Client: The target is the NifU C-terminal domain-containing protein of a bacterial NIF system for FeS cluster assembly. Its sequence is: MQEQVEATIEVIRPALQADGGDIVLHKVNEDTGIIEVELTGACVGCPASSHTLKAGIERIMRDRIDGVTEVINIADDAAAEAIDA

The starting design is a 73-residue minibinder: PPKYSRDDLIIMFEMFMILFEINIDSDKKKARRILEEIKEIVKAVKESKSPDIRSLAKEWTEMVDIMERKLNN

Predicted starting complex, target first:
């Protein structure tokens, strides 16, 4: 799972960089299928835009990688609450 | 850069489309820059030696035309 997530991130990264941002992989939980990333730069400036972007990345990861269930942006307030759980 | 597979190109195109839609209403200059990147992907797809990759070009060209119209409104 880790290698597939890393490979998918490298395919995604050019679009994020064109927007002025980036993506950093923090954790792959192979037991739960939860992927923790950090979306940086311009793409985190608007909550609605961040949600739309996270939803798209999550769909891509789930479609491409068996066992992936969720992608969490750890820079997000909602993600901070999930980590506390 | 590494050679991209057909699936990689599909993912790249989808990601650029998402970012175009995010920016179209709030930052048209950035949306234009993103569209120019999309056009480069479509050009590379049209010029690919792989028939499987070239087959993406028709639909993606139509989608670029739609994006262009959105920028011009």
């Amino acid at each position: 799972m880790q290698e597939q997530v890393e490979a998918t991130i490298e395919v995604i990264r050019p679009a994020l960089q064109a927007d002025g941002g980036d993506i950093v992989l923090h954790k792959v939980n192979e037991d739960t299928g939860i992927i923790e990333v950090e979306l940086t730069g311009a793409c985190v400036g608007c909550p609605a835009s961040s949600h739309t972007l996270k939803a798209g990345i999550e769909r891509i990861m789930r479609d491409r990688i068996d066992g992936v269930t969720e992608v969490i942006n750890i820079a997000d307030d909602a993600a901070a609450e999930a980590i506390d759980a | 850069p590494p050679k991209y597979s057909r699936d990689d190109l599909i993912i790249m195109f989808e990601m650029f489309m998402i970012l175009f839609e995010i920016n179209i209403d709030s930052d048209k200059k950035k949306a234009r820059r993103i569209l120019e990147e999309i056009k480069e992907i479509v050009k590379a797809v049209k010029e690919s030696k792989s028939p499987d990759i070239r087959s993406l070009a028709k639909e993606w060209t139509e989608m670029v035309d739609i994006m262009e119209r959105k920028l011009n409104n």

How does it sit on the target?

Consultant: Every structure and binding verdict here comes from computation, not experiment. The binder lays its first helix across a largely helical surface. Its Ile11, Met12, Met15, Phe16, Ile18, Leu19 and Ile22 cover a mostly nonpolar patch that includes target Val11, Ile12, Pro14, Ala15, Leu53, Ile57 and Ile60. Around this patch, binder Asp8 and Glu14 form salt bridges with target Arg64 and Arg59, respectively. Target Asp19 pairs with binder Asn23 and with Lys30 from the second helix.

Client: In the first trial, is binding diminished in the I11A variant?

Consultant: No, it is predicted to be enhanced, and this variant becomes the incumbent. Binder Ile11 lies against target Val11, Ile60 and Arg64, whereas alanine reaches only Arg64. Meanwhile, binder Asp7 gains a backbone hydrogen bond to Arg64 and Met15 meets target Ala15, although Glu14 comes near the like-charged target Asp63. The smaller side chain may let the helix settle more comfortably.

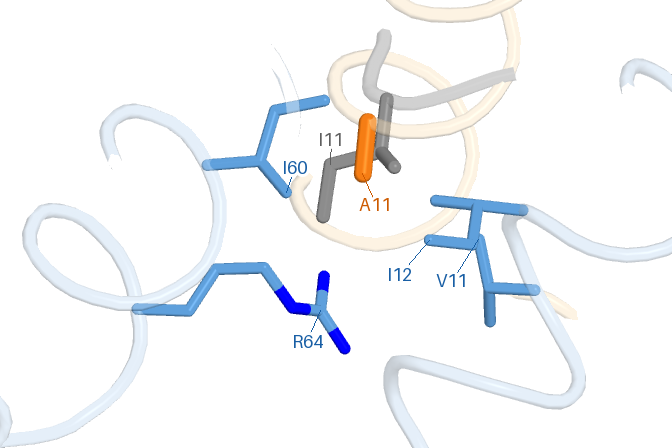
Binder I11A with target Val11, Ile12, Ile60 and Arg64, showing the old side chain in gray, the new one in orange and target residues in blue. Dashes in these pictures mark polar contacts in a single prediction; the text goes by what most predictions agree on, which may be fewer bonds.

Client: Does D7S leave affinity intact?

Consultant: Yes, predicted affinity is intact, and the incumbent stays. Serine keeps this first-helix position's backbone hydrogen bond to target Arg64 and adds another hydrogen bond to it. That may merely compensate for losing a negative charge near the arginine.

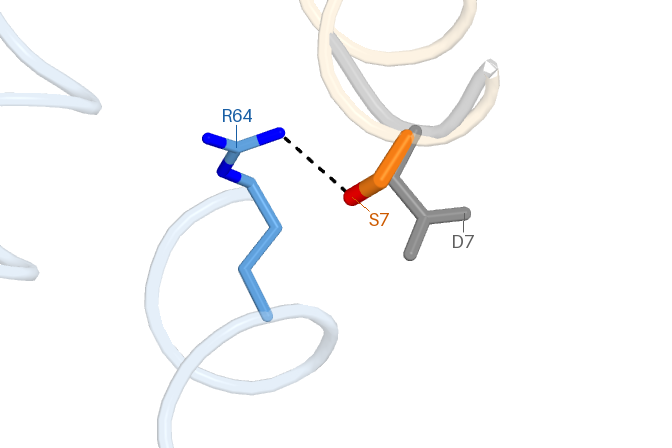
Binder D7S beside target Arg64.

Client: How would you categorise E37H: affinity-enhancing, affinity-reducing or affinity-neutral?

Consultant: Affinity-neutral in the prediction, so it is not kept. Glu37, on the binder's second helix, has no steady target contact. Histidine reaches target Ala18, but binder Ile22 loses touch with target Ser49, possibly an even trade.

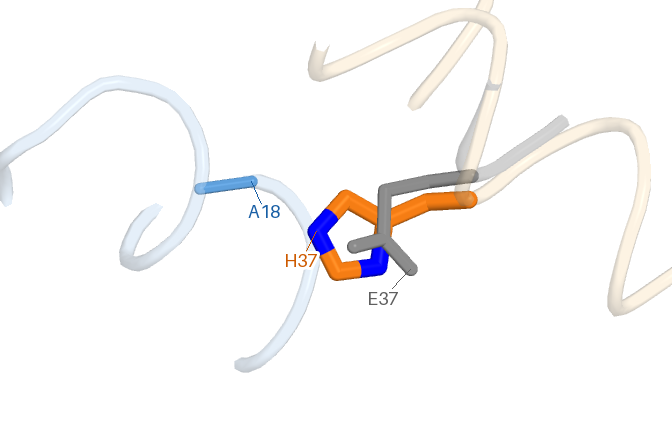
Binder E37H beside target Ala18.

Client: Can you tell me whether P1S, L19I and R33K together improve or worsen binding?

Consultant: They improve predicted binding greatly, and all three join I11A in the incumbent. Binder positions 1, in a loop, and 33, in the second helix, have no steady target contact before or after. At position 19, isoleucine keeps leucine's contacts with target Ala15 and Asp19 but gives up Leu16, while binder Ile34 now rests on target Ala18. The differently branched side chain may help the second helix approach, but no single substitution can take the credit.

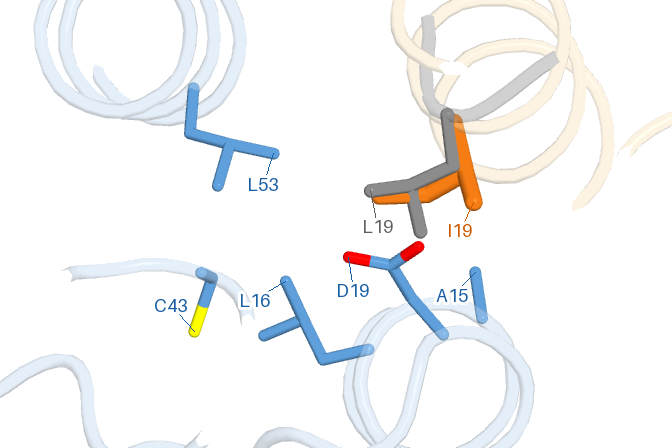
Binder L19I among target Ala15, Leu16, Asp19 and Leu53.

Client: Is binding diminished with D8S, M15E and I34L?

Consultant: Yes, predicted binding is greatly diminished, and the incumbent stands. The variant has no reliable placement on the target, so only the old contacts offer clues. Binder Asp8 pairs with target Arg64, Met15 nestles among target Ile12, Ala15, Ile57 and Ile60, and Ile34 touches target Ala18. Burying a charge in that greasy pocket and removing a salt bridge are both plausible costs.

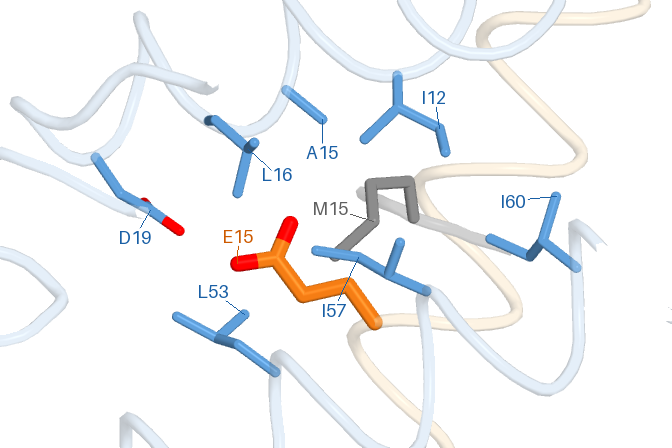
Binder M15E with target Ile12, Ala15, Ile57, Ile60 and their neighbors.

Client: Does E37H, made on the present incumbent, leave affinity intact?

Consultant: Yes, computed affinity is about the same, and it is again left out. Histidine only grazes target Ala18, where glutamate has no steady partner. Binder Glu14 gains a salt bridge to target Arg59 and Ile18 meets target Leu53, without evident benefit.

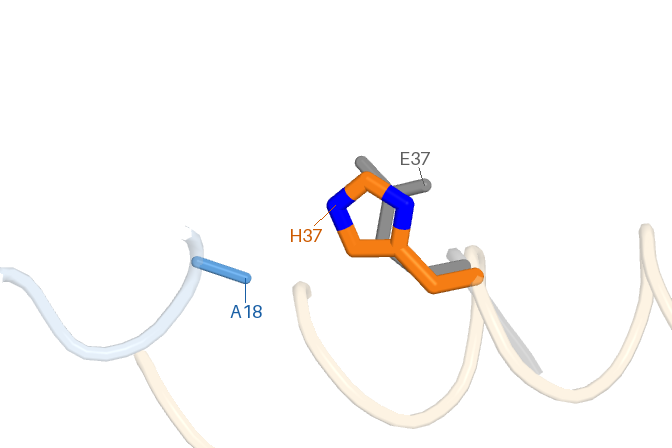
Binder E37H near target Ala18.

Client: How would you categorise the trial combining D7Q, M12D and F16M?

Consultant: Strongly affinity-reducing, by prediction, so it is dropped. Binder Gln7 retains the backbone bond to target Arg64. However, Asp12 scarcely reaches target Val11, which Met12 covers, and Met16 keeps target Ala15 but loses the ring's contact with Pro14. Thinner nonpolar coverage is a likely cause, though the substitutions are not separated here.

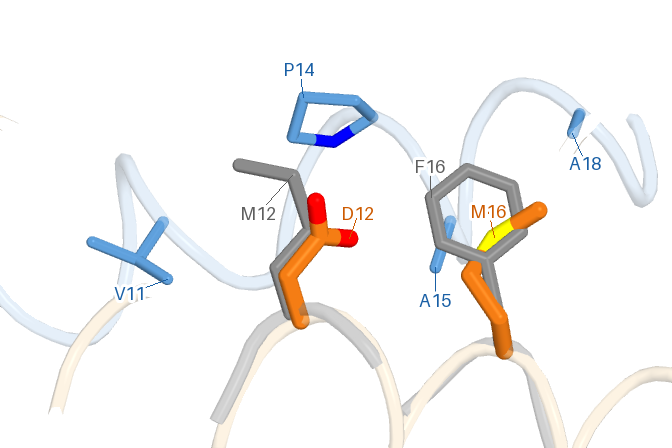
Binder F16M and M12D with target Val11, Pro14, Ala15 and Ala18.

Client: Does K30R improve or worsen binding?

Consultant: Neither; it looks neutral in the model, and Lys30 stays. Both side chains lie against target Asp19, form a salt bridge with it and hydrogen-bond to its backbone. Either long, positive residue seems to serve.

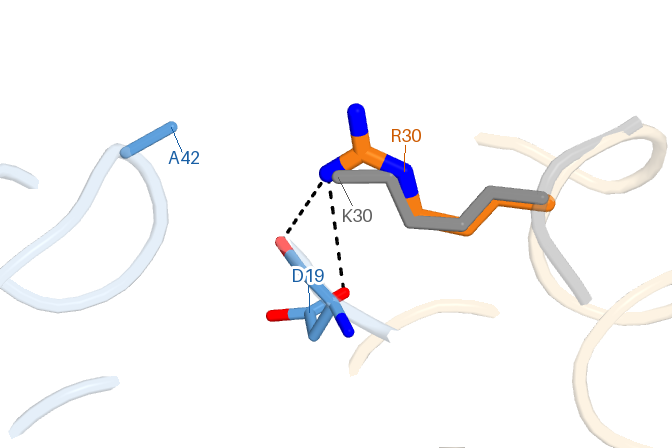
Binder K30R with target Asp19 and Ala42.

Client: Is binding diminished in the F16A variant?

Consultant: Yes, it is predicted to be diminished, so Phe16 stays. The binder's ring covers target Pro14 and Ala15, while alanine only brushes Ala15. This lone substitution suggests that the broad nonpolar face contributes something a methyl group cannot supply.

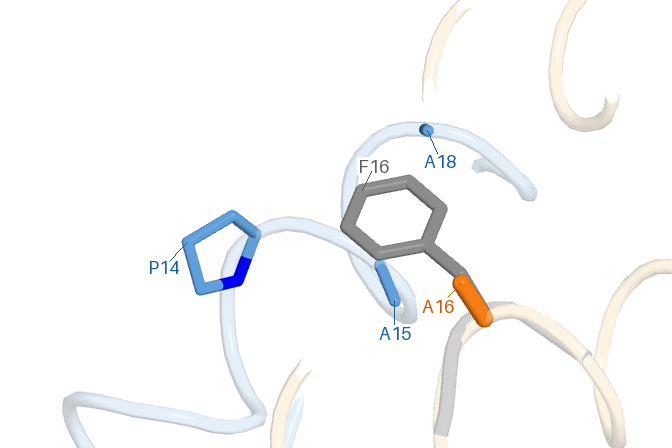
Binder F16A with target Pro14, Ala15 and Ala18.

Client: Do D8R, N23R and K30Y leave affinity intact?

Consultant: No, predicted affinity drops sharply, and none is kept. At binder position 8, the salt bridge with target Arg64 becomes a meeting of positive charges, and Met12 loses target Val11. Arg23 replaces a hydrogen bond to target Asp19 with a salt bridge. Tyr30 gives up lysine's salt bridge but bonds to the backbone of target Ala18, Asp19 and Gly20, and binder Ile34 also reaches Asp19. The repulsion may outweigh those additions, though the blame could be shared.

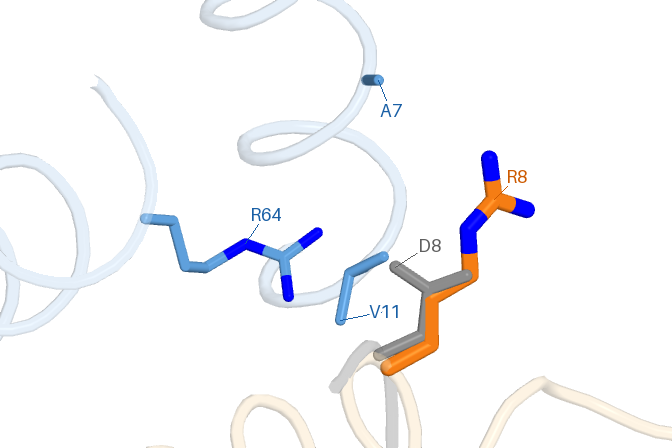
Binder D8R with target Ala7, Val11 and Arg64.

Client: Which category fits M15Q, I22V and I34L together?

Consultant: Strongly affinity-reducing in the prediction, so the incumbent holds. Binder Gln15 keeps most of methionine's neighbors but loses target Ile57, and the shorter Val22 keeps target Ser49 and Thr52 but loses Leu53. Leu34 still touches target Ala18. A polar amide in the pocket and looser packing at position 22 could each contribute.

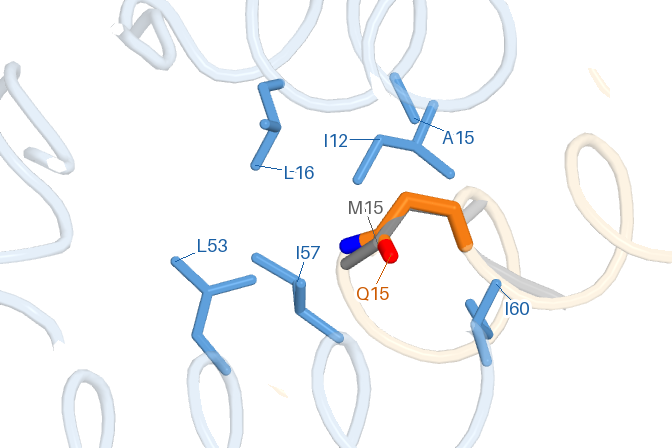
Binder M15Q among target Ile12, Ala15, Leu53, Ile57 and Ile60.

Client: Can you tell me whether F16Y improves or worsens binding?

Consultant: Neither; it is modelled as neutral and is not adopted. Tyrosine covers target Pro14 and Ala15 just as phenylalanine does. Together with the alanine result, this suggests that the ring is useful and the added hydroxyl is tolerated.

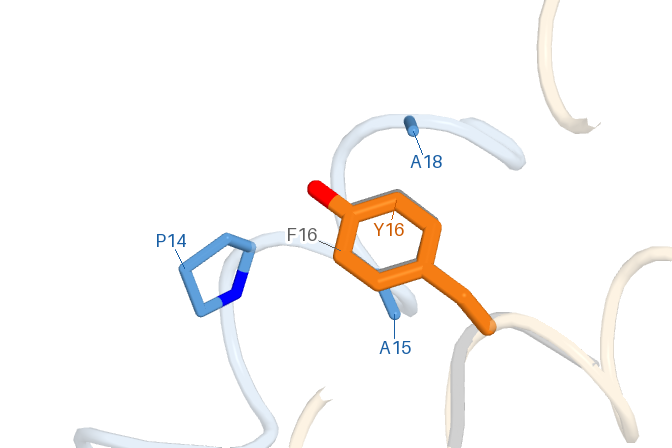
Binder F16Y with target Pro14, Ala15 and Ala18.

Client: Is binding diminished with A11D, M12D and I19N?

Consultant: Yes, it is expected to be far weaker, and the set is discarded. No trustworthy bound arrangement emerges. In the incumbent, Ala11 touches target Arg64, Met12 touches target Val11, and Ile19 touches target Ala15 and Asp19. Making all three charged or polar probably leaves this face better suited to water than to the target.

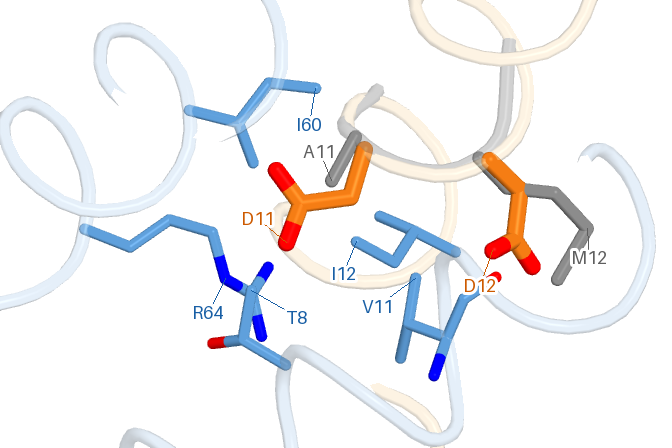
Binder A11D and M12D, laid onto the earlier design's pose, with target Thr8, Val11, Ile12, Ile60 and Arg64.

Client: Does D7S leave the present incumbent's affinity intact?

Consultant: Yes, it is intact in the prediction, and Asp7 stays. Serine again adds a hydrogen bond to target Arg64 alongside the backbone one, and binder Glu14 pairs with target Arg59. Such polar contacts may earn little because water competes for them.

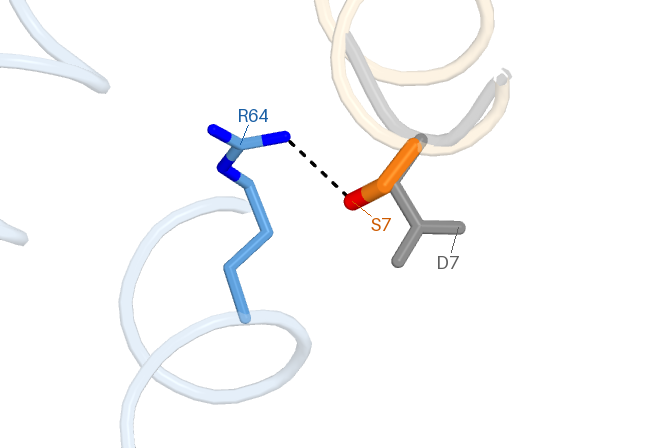
Binder D7S next to target Arg64.

Client: Is M63T enhancing, reducing or neutral for affinity?

Consultant: Neutral, as computed, and it is not carried forward. The position is on the binder's third helix, where neither methionine nor threonine makes steady contact with the target.

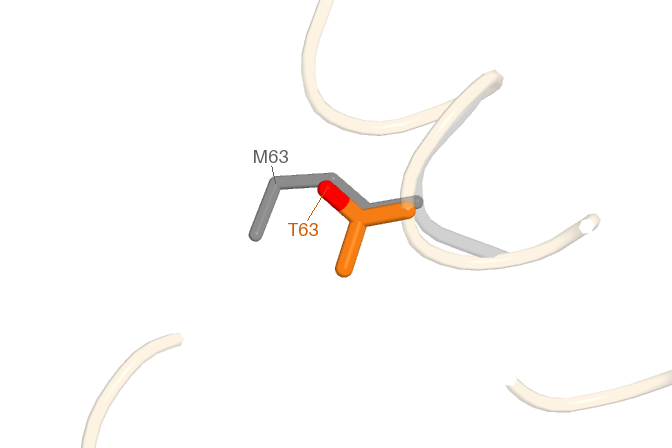
Binder M63T, with no target residue close enough to draw.

Client: Does K58P improve or worsen binding?

Consultant: Neither, according to the prediction, so the incumbent stays. This third-helix position has no steady target contact with either residue. Proline usually strains a helix, however, and a neutral binding prediction does not establish that the fold is equally stable.

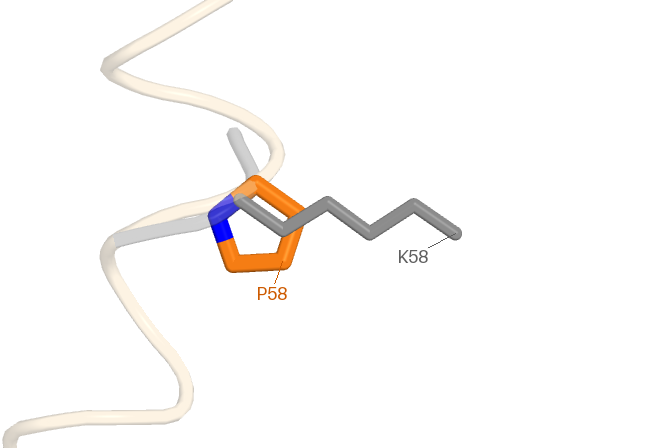
Binder K58P, with no target residue within drawing range.

Client: Is binding diminished in the D7E variant?

Consultant: No, predicted binding is undiminished, though about level, so Asp7 stays. Glutamate preserves both the charge and the backbone hydrogen bond to target Arg64, which needs no particular side chain. Elsewhere, binder Glu14 pairs with target Arg59 and Ile22 slips off target Ser49.

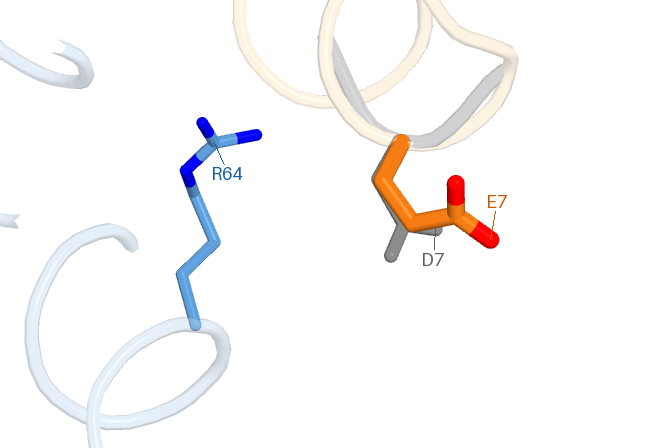
Binder D7E beside target Arg64.

Client: Do M12V, E14M and I34V leave affinity intact?

Consultant: No, modelled affinity drops, and they are set aside. Binder Met14 lies against target Arg59 and Ile60, where glutamate only skims Ile60. But Val12 hardly reaches target Val11, and Val34 loses target Ala18. Both valines are nonpolar, so their shorter reach may be the trouble, though this trial cannot apportion the loss.

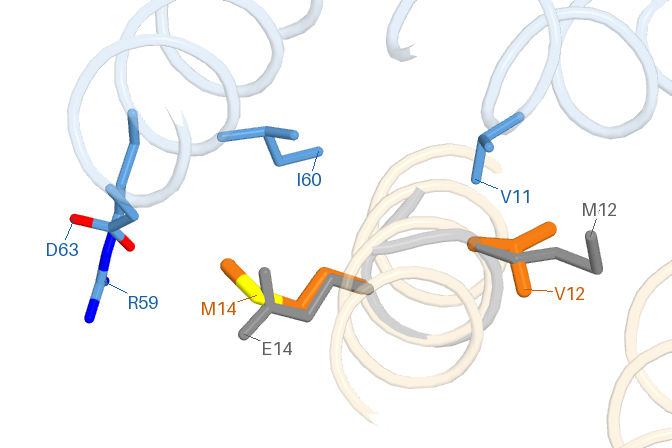
Binder E14M and M12V with target Val11, Arg59, Ile60 and Asp63.

Client: How would you categorise I22L?

Consultant: Affinity-neutral by prediction, so Ile22 stays. Leucine covers the same target Ser49, Thr52 and Leu53, although binder Ile34 loses target Ala18. This site appears to accept either branching pattern at the same size.

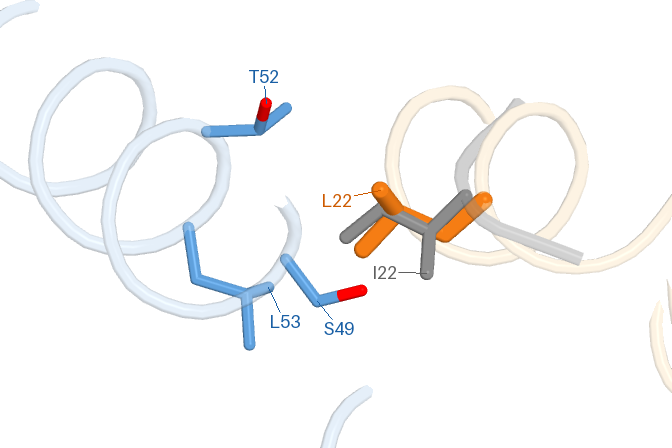
Binder I22L with target Ser49, Thr52 and Leu53.

Client: Which design is best overall?

Consultant: The one carrying P1S, I11A, L19I and R33K. It is predicted to bind far better than the start, and its interface is modelled with confidence. Its sequence is: SPKYSRDDLIAMFEMFMIIFEINIDSDKKKARKILEEIKEIVKAVKESKSPDIRSLAKEWTEMVDIMERKLNN

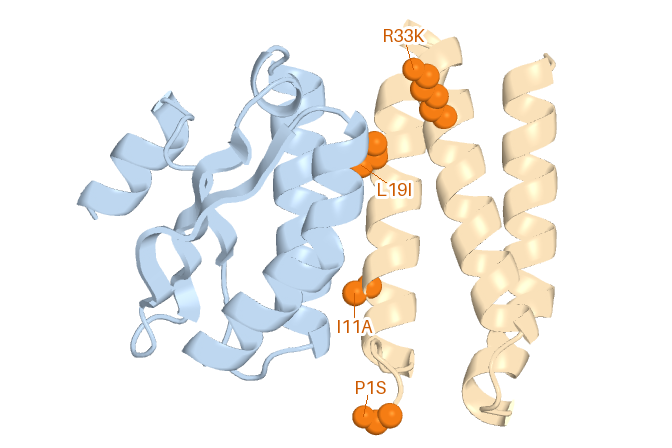
The whole final complex, with the target in pale blue, the binder in pale orange and the side chains that differ from the start as orange spheres.

Client: What does this target want from a binder?

Consultant: The predictions favor a nonpolar helical face with carefully sized side chains. At binder position 11, small alanine does better than isoleucine. Position 16 does well with an aromatic ring, phenylalanine or tyrosine, over target Pro14 and Ala15. Position 22 takes isoleucine or leucine against target Leu53, and Ile18, never varied, rests on target Gly56.

Other preferences are less certain because they come from combined substitutions. These point to a long Met12 over target Val11, Met15 in the pocket of target Ile12, Ile57 and Ile60, Ile19 against target Ala15, and Ile34 reaching target Ala18.

Around that face, the predictions favor complementary partners: binder Asp8 opposite target Arg64, and Asn23 plus lysine or arginine at position 30 opposite target Asp19. They disfavor removing the ring at position 16, as well as combinations that put polar residues into the nonpolar face, shorten positions 12, 22 or 34, or set a positive charge beside target Arg64. Extra contacts at positions 7 and 37, like the substitutions tried in the third helix, bring no predicted gain.